Engineer: The target is a peptidase S24/S26A/S26B/S26C domain-containing protein from Nitrospirota.

Target sequence: MLLRTPPIKPERLGKANYFALRVRGDSMIGAGINEDDHVIVQQQETARNGDIVVALLGDETTVKFLRISGKELFLEAANPAYPPIPFTAKAHEPKILGRVVGLYRSIP

Starting nanobody, numbered sequentially: DVQLVESGGGLVHPGGSLRLSCAASGRTSIIKIMGWFRQAPGKDREFVAAIRWSDGSTYYADSVQGRFTISRDNDKNSVYLQMNSLKPEDTAVYYCAANSIALLVLNDEYYSYWGRGTQVTVSS

In silico complex, binder last:
């Protein structure tokens, strides 16, 4: 689960816009993304297999791997405590908000 | 289930234009996204453009942005690719593709429905 406080103001680099989101929870700890890190996100609606994406599922945002297995598409955590989330088109039309391209971590 | 048929390919000089069409038939109500891929000889098949059926939003590969325009006709279950300012690098077989989930994933294995392809050749 991601929280948006405080976001890094989007910055144009070439033809892309970027923003940051503060990470809540531990679903991506196996990918080195810890609670309270800020992920740097390239704003885009596109994705490829293996990207770490920020996805909107209903009213919640989440950071996960995008995975394609056979003809199935799902969001995968980097933490075995979290089951994969298959994409379905019915009641909750999921959206990709961007691709994670970096992170920064505050040293308390 | 769903059938996709492309048309409109051909030979054109650099700087020229072509318009590709793709008509869907069968269980077309399940289609949520349609688009185009292309494959040049000796290369992997690559994403070109897509349109989301629900809201008509469009997406383009960087290599064609500003030159190609995807559009749709809901009544005919068809999409079109207007290709302007064509370059020799655009020479490829162009495939229509569709999927039942409206996510824009650029990997070709994501798409469940494919046409047989139409050849586009850009040559002096």
């Amino acid at each position: 689960m991601l929280l948006r406080t405080p976001p890094i103001k989007p910055e144009r680099l070439g033809k892309a816009n970027y923003f940051a989101l503060r990470v809540r929870g531990d679903s991506m700890i196996g990918a080195g993304i810890n609670e309270d890190d800020h992920v740097i996100v390239q704003q885009q609606e596109t994705a490829r297999n293996g990207d770490i994406v920020v996805a909107l599922l209903g009213d919640e945002t989440t950071v996960k791997f995008l995975r394609i297995s056979g003809k199935e598409l799902f969001l995968e955590a980097a933490n075995p405590a979290y089951p994969p989330i298959p994409f379905t088109a019915k009641a909750h039309e999921p959206k990709i908000l961007g691709r994670v391209v970096g992170l920064y971590r505050s040293i308390p | 289930d769903v059938q996709l048929v492309e048309s409109g390919g051909g030979l054109v000089h650099p700087g020229g234009s072509l318009r590709l069409s793709c008509a869907a038939s069968g269980r077309t109500s399940i289609i949520k996204i349609m688009g185009w891929f292309r494959q040049a000889p000796g290369k992997d098949r690559e994403f070109v453009a897509a349109i989301r059926w629900s809201d008509g939003s469009t997406y383009y590969a960087d290599s064609v942005q500003g030159r190609f325009t995807i559009s749709r006709d809901n009544d005919k279950n068809s999409v079109y690719l207007q290709m302007n300012s064509l370059k020799p690098e655009d020479t490829a077989v162009y495939y229509c593709a569709a999927n039942s989930i409206a996510l824009l994933v650029l990997n070709d294995e994501y798409y469940s429905y494919w046409g047989r392809g139409t050849q586009v050749t850009v040559s002096s």

Analyst: Every structure and binding effect here is a model's prediction, with no assay behind it.

Engineer: Would a candidate with L103->S and L104->P in the binder's CDR3 be preferred over the starting template?

Analyst: No, it is predicted to bind far worse, with no reliable pose. L103 packs against target F87, P94 and K95, while L104 touches target T46 and hydrogen-bonds to A47, backbone to backbone. Serine sheds hydrophobic bulk and proline constrains the backbone, so either could be responsible.

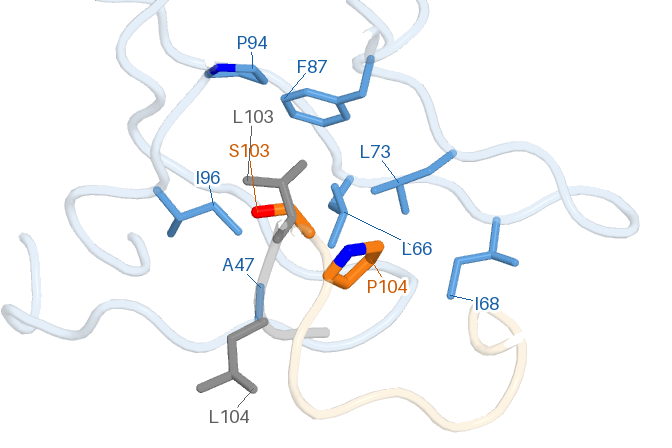
L103->S and L104->P overlaid on the earlier pose near target A47, F87 and P94, with old side chains gray, new ones orange and target residues blue. Dashes in these pictures mark polar contacts in a single prediction; the discussion ignores those that don't recur across predictions.

Engineer: Do V105->I and N107->D disrupt association?

Analyst: No, predicted association improves greatly, making this the template. I105 keeps valine's contact with target L73 but loses L66. D107, like asparagine, touches target R48, N49 and I68 and hydrogen-bonds to N49's backbone. Its negative charge may suit R48, though neither mutation is tested alone.

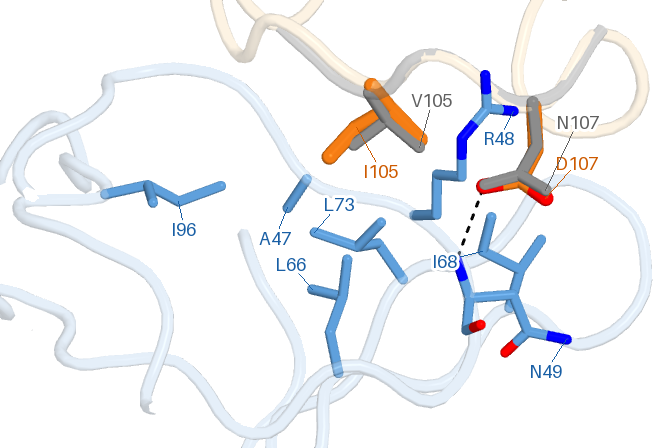
V105->I and N107->D near target R48, N49, I68 and L73.

Engineer: What consequence do I105->V and L106->Y have?

Analyst: Predicted binding becomes much weaker, with no dependable pose. Valine at 105 already worked in the starting design, so suspicion falls on tyrosine. L106 lies against target T46 and R48 and shares a backbone hydrogen bond with A47, which a bulky ring might disturb.

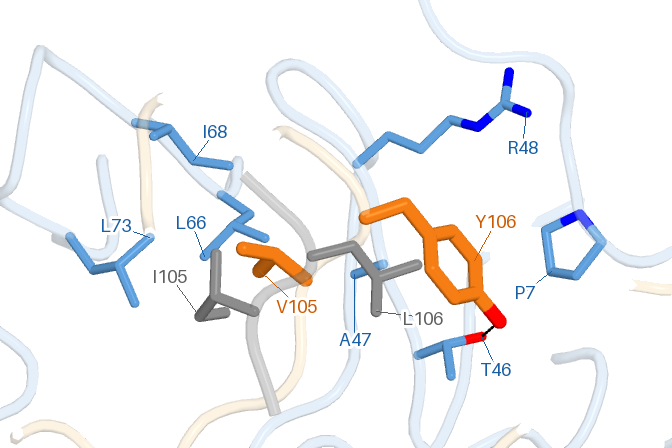
I105->V and L106->Y near target T46, A47, R48 and L73.

Engineer: What is the expected outcome of R52->Y and Y111->E?

Analyst: Binding is likely much impaired, and the pose becomes uncertain. Tyrosine cannot replace the salt bridge from R52, in CDR2, to target E45. Y111 hydrogen-bonds to target K71 through its backbone, which glutamate could also do, but the lost ring may matter too.

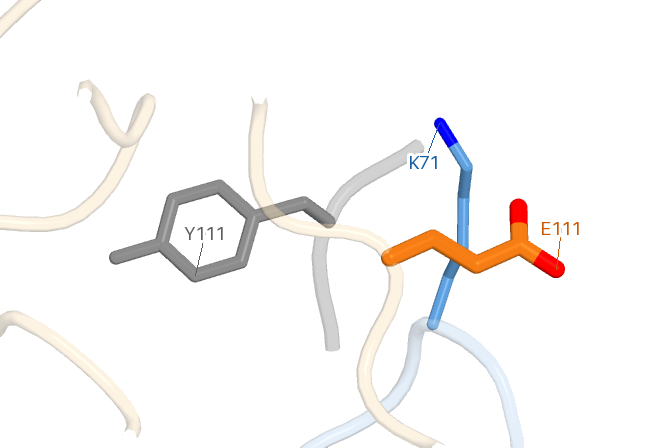
Y111->E beside target K71.

Engineer: Would I101->S with L104->I be preferred?

Analyst: Yes, it is predicted to bind better and becomes the template. I101 only grazes target T88, and serine makes no lasting contact. I104 keeps leucine's links to target T46 and A47. Binder Y59 gains target T46, while binder L103 loses K95. Isoleucine may favor an extended backbone, but the contacts don't clearly explain the gain.

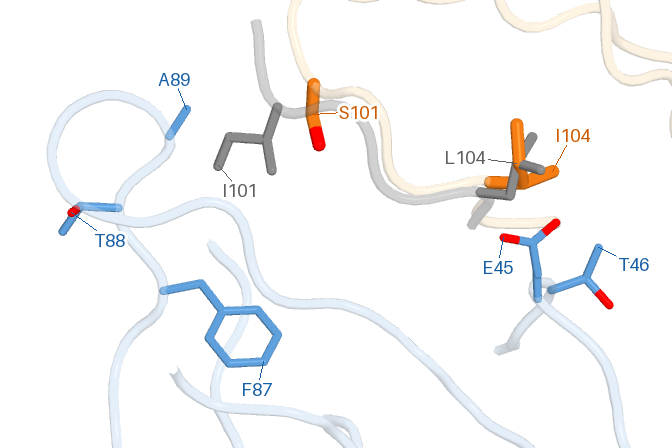
I101->S and L104->I near target T46 and T88.

Engineer: Do E109->A and Y110->L disrupt association?

Analyst: Yes, predicted association weakens. A109 keeps the backbone hydrogen bond to target K71 but loses glutamate's packing on I68. Y110 covers target I68, K71 and L73, whereas leucine reaches only L73. Thinner coverage of this patch probably explains the decline.

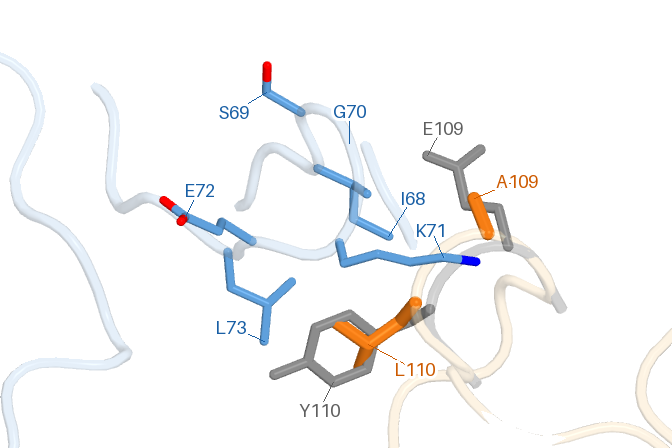
E109->A and Y110->L near target I68, K71 and L73.

Engineer: What follows from Y59->D and I105->T?

Analyst: Predicted binding becomes far weaker, without a settled pose. Y59, in CDR2, rests on target E45 and T46 and hydrogen-bonds to E45, which aspartate could repel. Threonine meanwhile puts a hydroxyl where I105 meets the target's hydrophobic L73. Both are plausible liabilities.

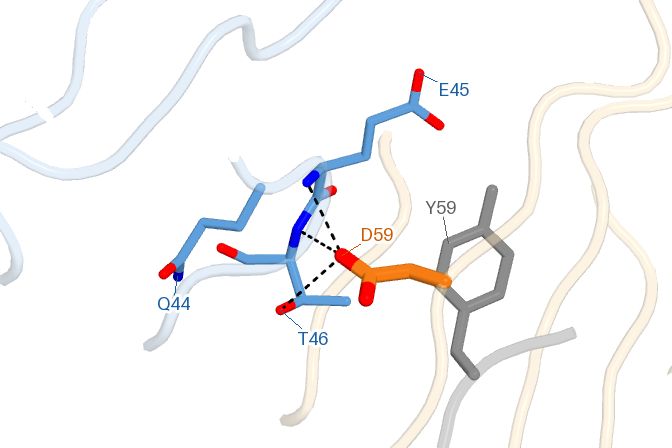
Y59->D near target Q44, E45 and T46.

Engineer: What should we expect from I104->L and L106->F?

Analyst: Binding is likely far poorer, with no trustworthy pose. Leucine at 104 supported a pose earlier, making phenylalanine the stronger suspect. Together with the tyrosine result, this suggests that position 106, against target T46 and R48, accommodates rings badly.

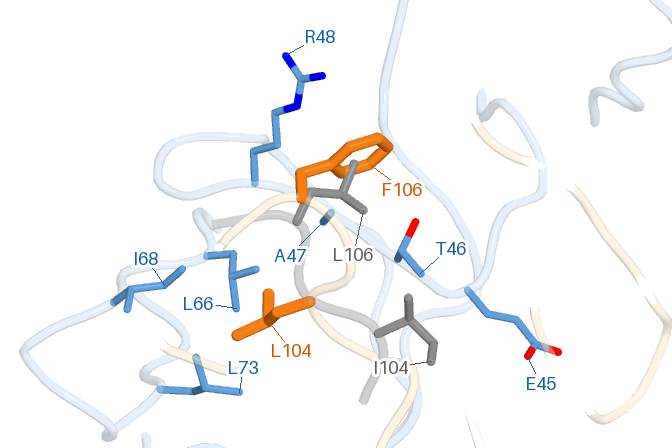
I104->L and L106->F near target T46, A47 and R48.

Engineer: Would Y59->F with Y111->W engage the target better?

Analyst: Yes, predicted binding improves, and both mutations enter the template. F59 still packs on target E45 and T46, so the lost hydrogen bond appears dispensable. W111 retains the backbone bond to target K71. Neither adds a contact, leaving the gain unexplained.

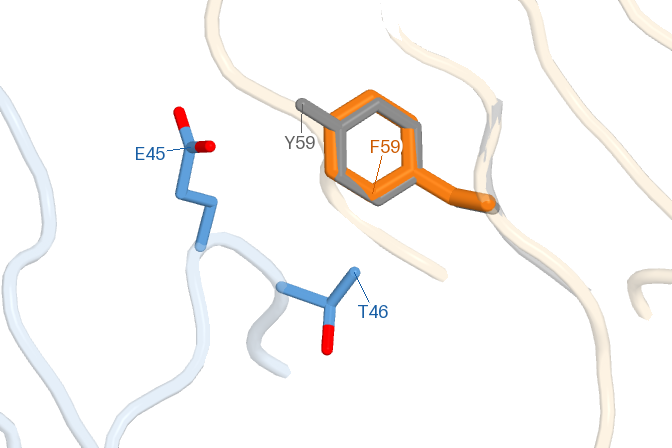
Y59->F beside target E45 and T46.

Engineer: Do I104->H and Y110->L disrupt association?

Analyst: Yes, severely in the prediction, and no clear pose emerges. Y110 now lies on target K71 and L73. Leucine there kept a pose before, albeit in a weaker candidate, so histidine may be the larger problem, placing a polar ring where I104 meets target T46 and A47.

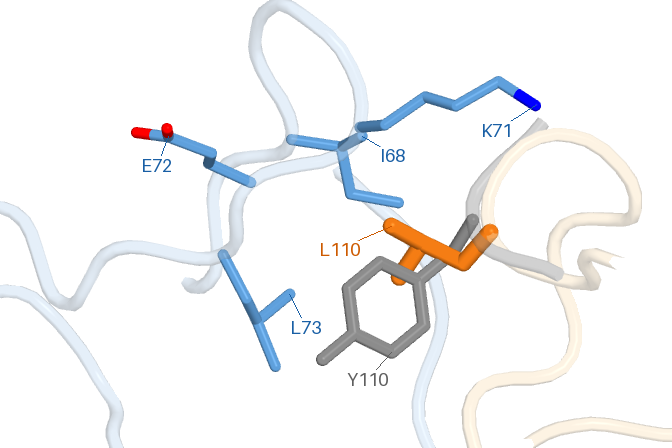
Y110->L near target I68, K71 and L73.

Engineer: What do D107->L and Y110->D do to binding?

Analyst: It is predicted to become much weaker, with the pose unresolved. Leucine cannot reproduce D107's side-chain hydrogen bond to the backbone of target N49. Aspartate at 110 replaces a ring with a charge beside target L73. Either change could unseat the loop.

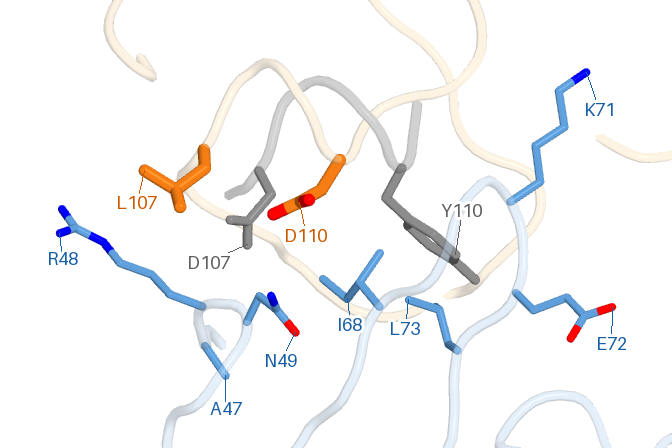
D107->L and Y110->D near target R48, N49, K71 and L73.

Engineer: What is the outlook for L106->I and Y110->S?

Analyst: Binding is likely impaired. I106 preserves leucine's contacts with target T46, A47 and R48, and binder I105 gains target L66. However, S110 loses target K71 and only brushes I68 and L73, so the missing ring is the likelier cause.

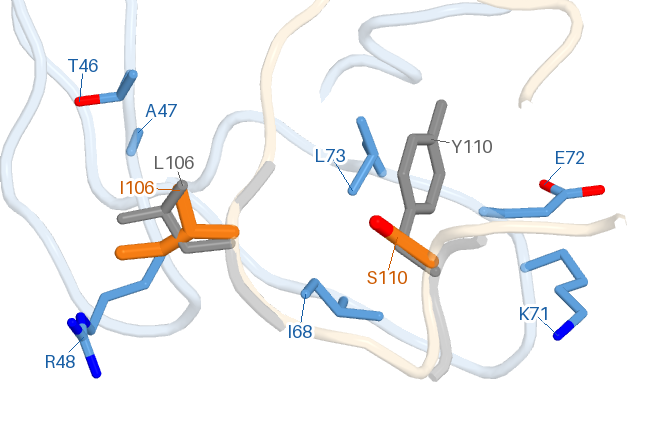
L106->I and Y110->S near target T46, R48, K71 and L73.

Engineer: Would L103->H with E109->I be preferred?

Analyst: No, neither it nor the template is predicted to bind better, so the template stays. L103 currently touches target F87, P94, K95 and I96. Histidine keeps F87, adds L73 and hydrogen-bonds to E93, perhaps offsetting its losses. I109 preserves the links to target I68 and K71, suggesting that glutamate's charge is unnecessary.

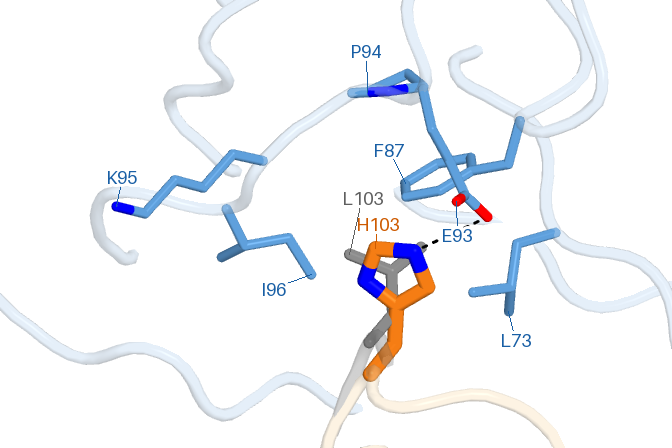
L103->H near target L73, F87, E93 and P94.

Engineer: Do F59->W and L103->I disrupt association?

Analyst: No, predicted association is essentially unaffected, and the template stands. W59 covers target E45 and T46 as phenylalanine does. I103 keeps target F87 and I96, exchanging P94 and K95 for L73. Both positions seem to tolerate a change of shape.

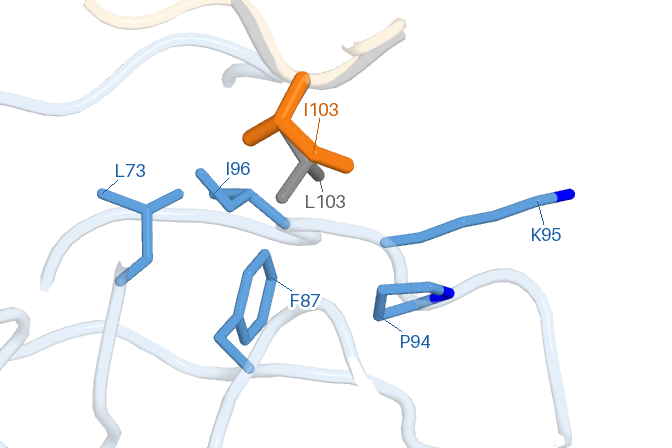
L103->I near target L73, F87 and I96.

Engineer: What consequence do I104->R and D107->H have?

Analyst: Predicted binding weakens sharply, and no convincing pose remains. Arginine puts a long, charged chain where I104 packs on target T46. Histidine removes the negative charge beside target R48 and may not fit the hydrogen bond to N49. Their effects can't be separated.

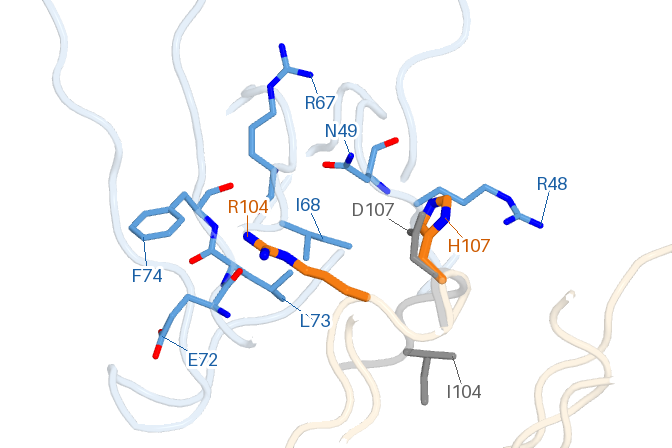
I104->R and D107->H overlaid on the earlier pose near target R48, N49 and I68.

Engineer: What is the expected outcome of I105->V and W111->F?

Analyst: Binding is likely worse. V105 touches target L66 and I68 as well as isoleucine's partner, L73, and F111 keeps the backbone bond to target K71. Binder L103 exchanges target I96 for L73. These contacts don't account for the decline, and broader contact need not mean a better design.

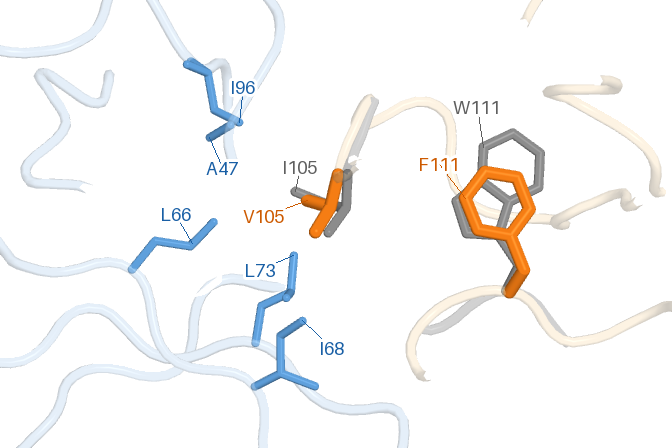
I105->V and W111->F, with target L66, I68 and L73 shown.

Engineer: Which design comes out best?

Analyst: The template carrying Y59->F, I101->S, L104->I, V105->I, N107->D and Y111->W. It is predicted to bind far better than the start, with a confidently modelled interface.

Final sequence: DVQLVESGGGLVHPGGSLRLSCAASGRTSIIKIMGWFRQAPGKDREFVAAIRWSDGSTFYADSVQGRFTISRDNDKNSVYLQMNSLKPEDTAVYYCAANSSALIILDDEYWSYWGRGTQVTVSS

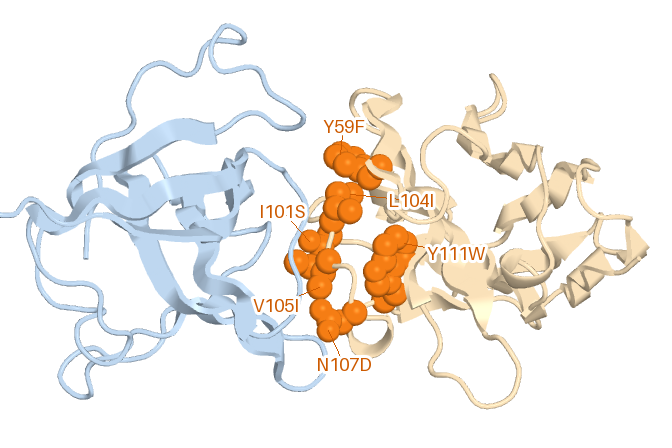
The final complex, with the target pale blue, the binder pale orange and side chains differing from the start as orange spheres.

Engineer: What does this target want from a binder?

Analyst: Mutations came in pairs, so individual preferences are inferences. The predictions favor a CDR3 whose backbone bonds to target A47 from positions 104 and 106, and to target K71 from 109 and 111. They favor aliphatic side chains at 104 to 106, best as isoleucine, isoleucine and leucine, and aspartate at 107 beside target R48 and N49. Tyrosine suits 110, over target L73, and tryptophan suits 111. Positions 103 and 109 allow variety, provided they still reach target F87 and I68 respectively. In CDR2, the predictions favor R52 paired with target E45 and an aromatic ring at 59.

They disfavor rings at 106, proline, histidine or arginine at 104, threonine at 105, leucine or histidine at 107, smaller residues at 110, and acids at 59 or 111.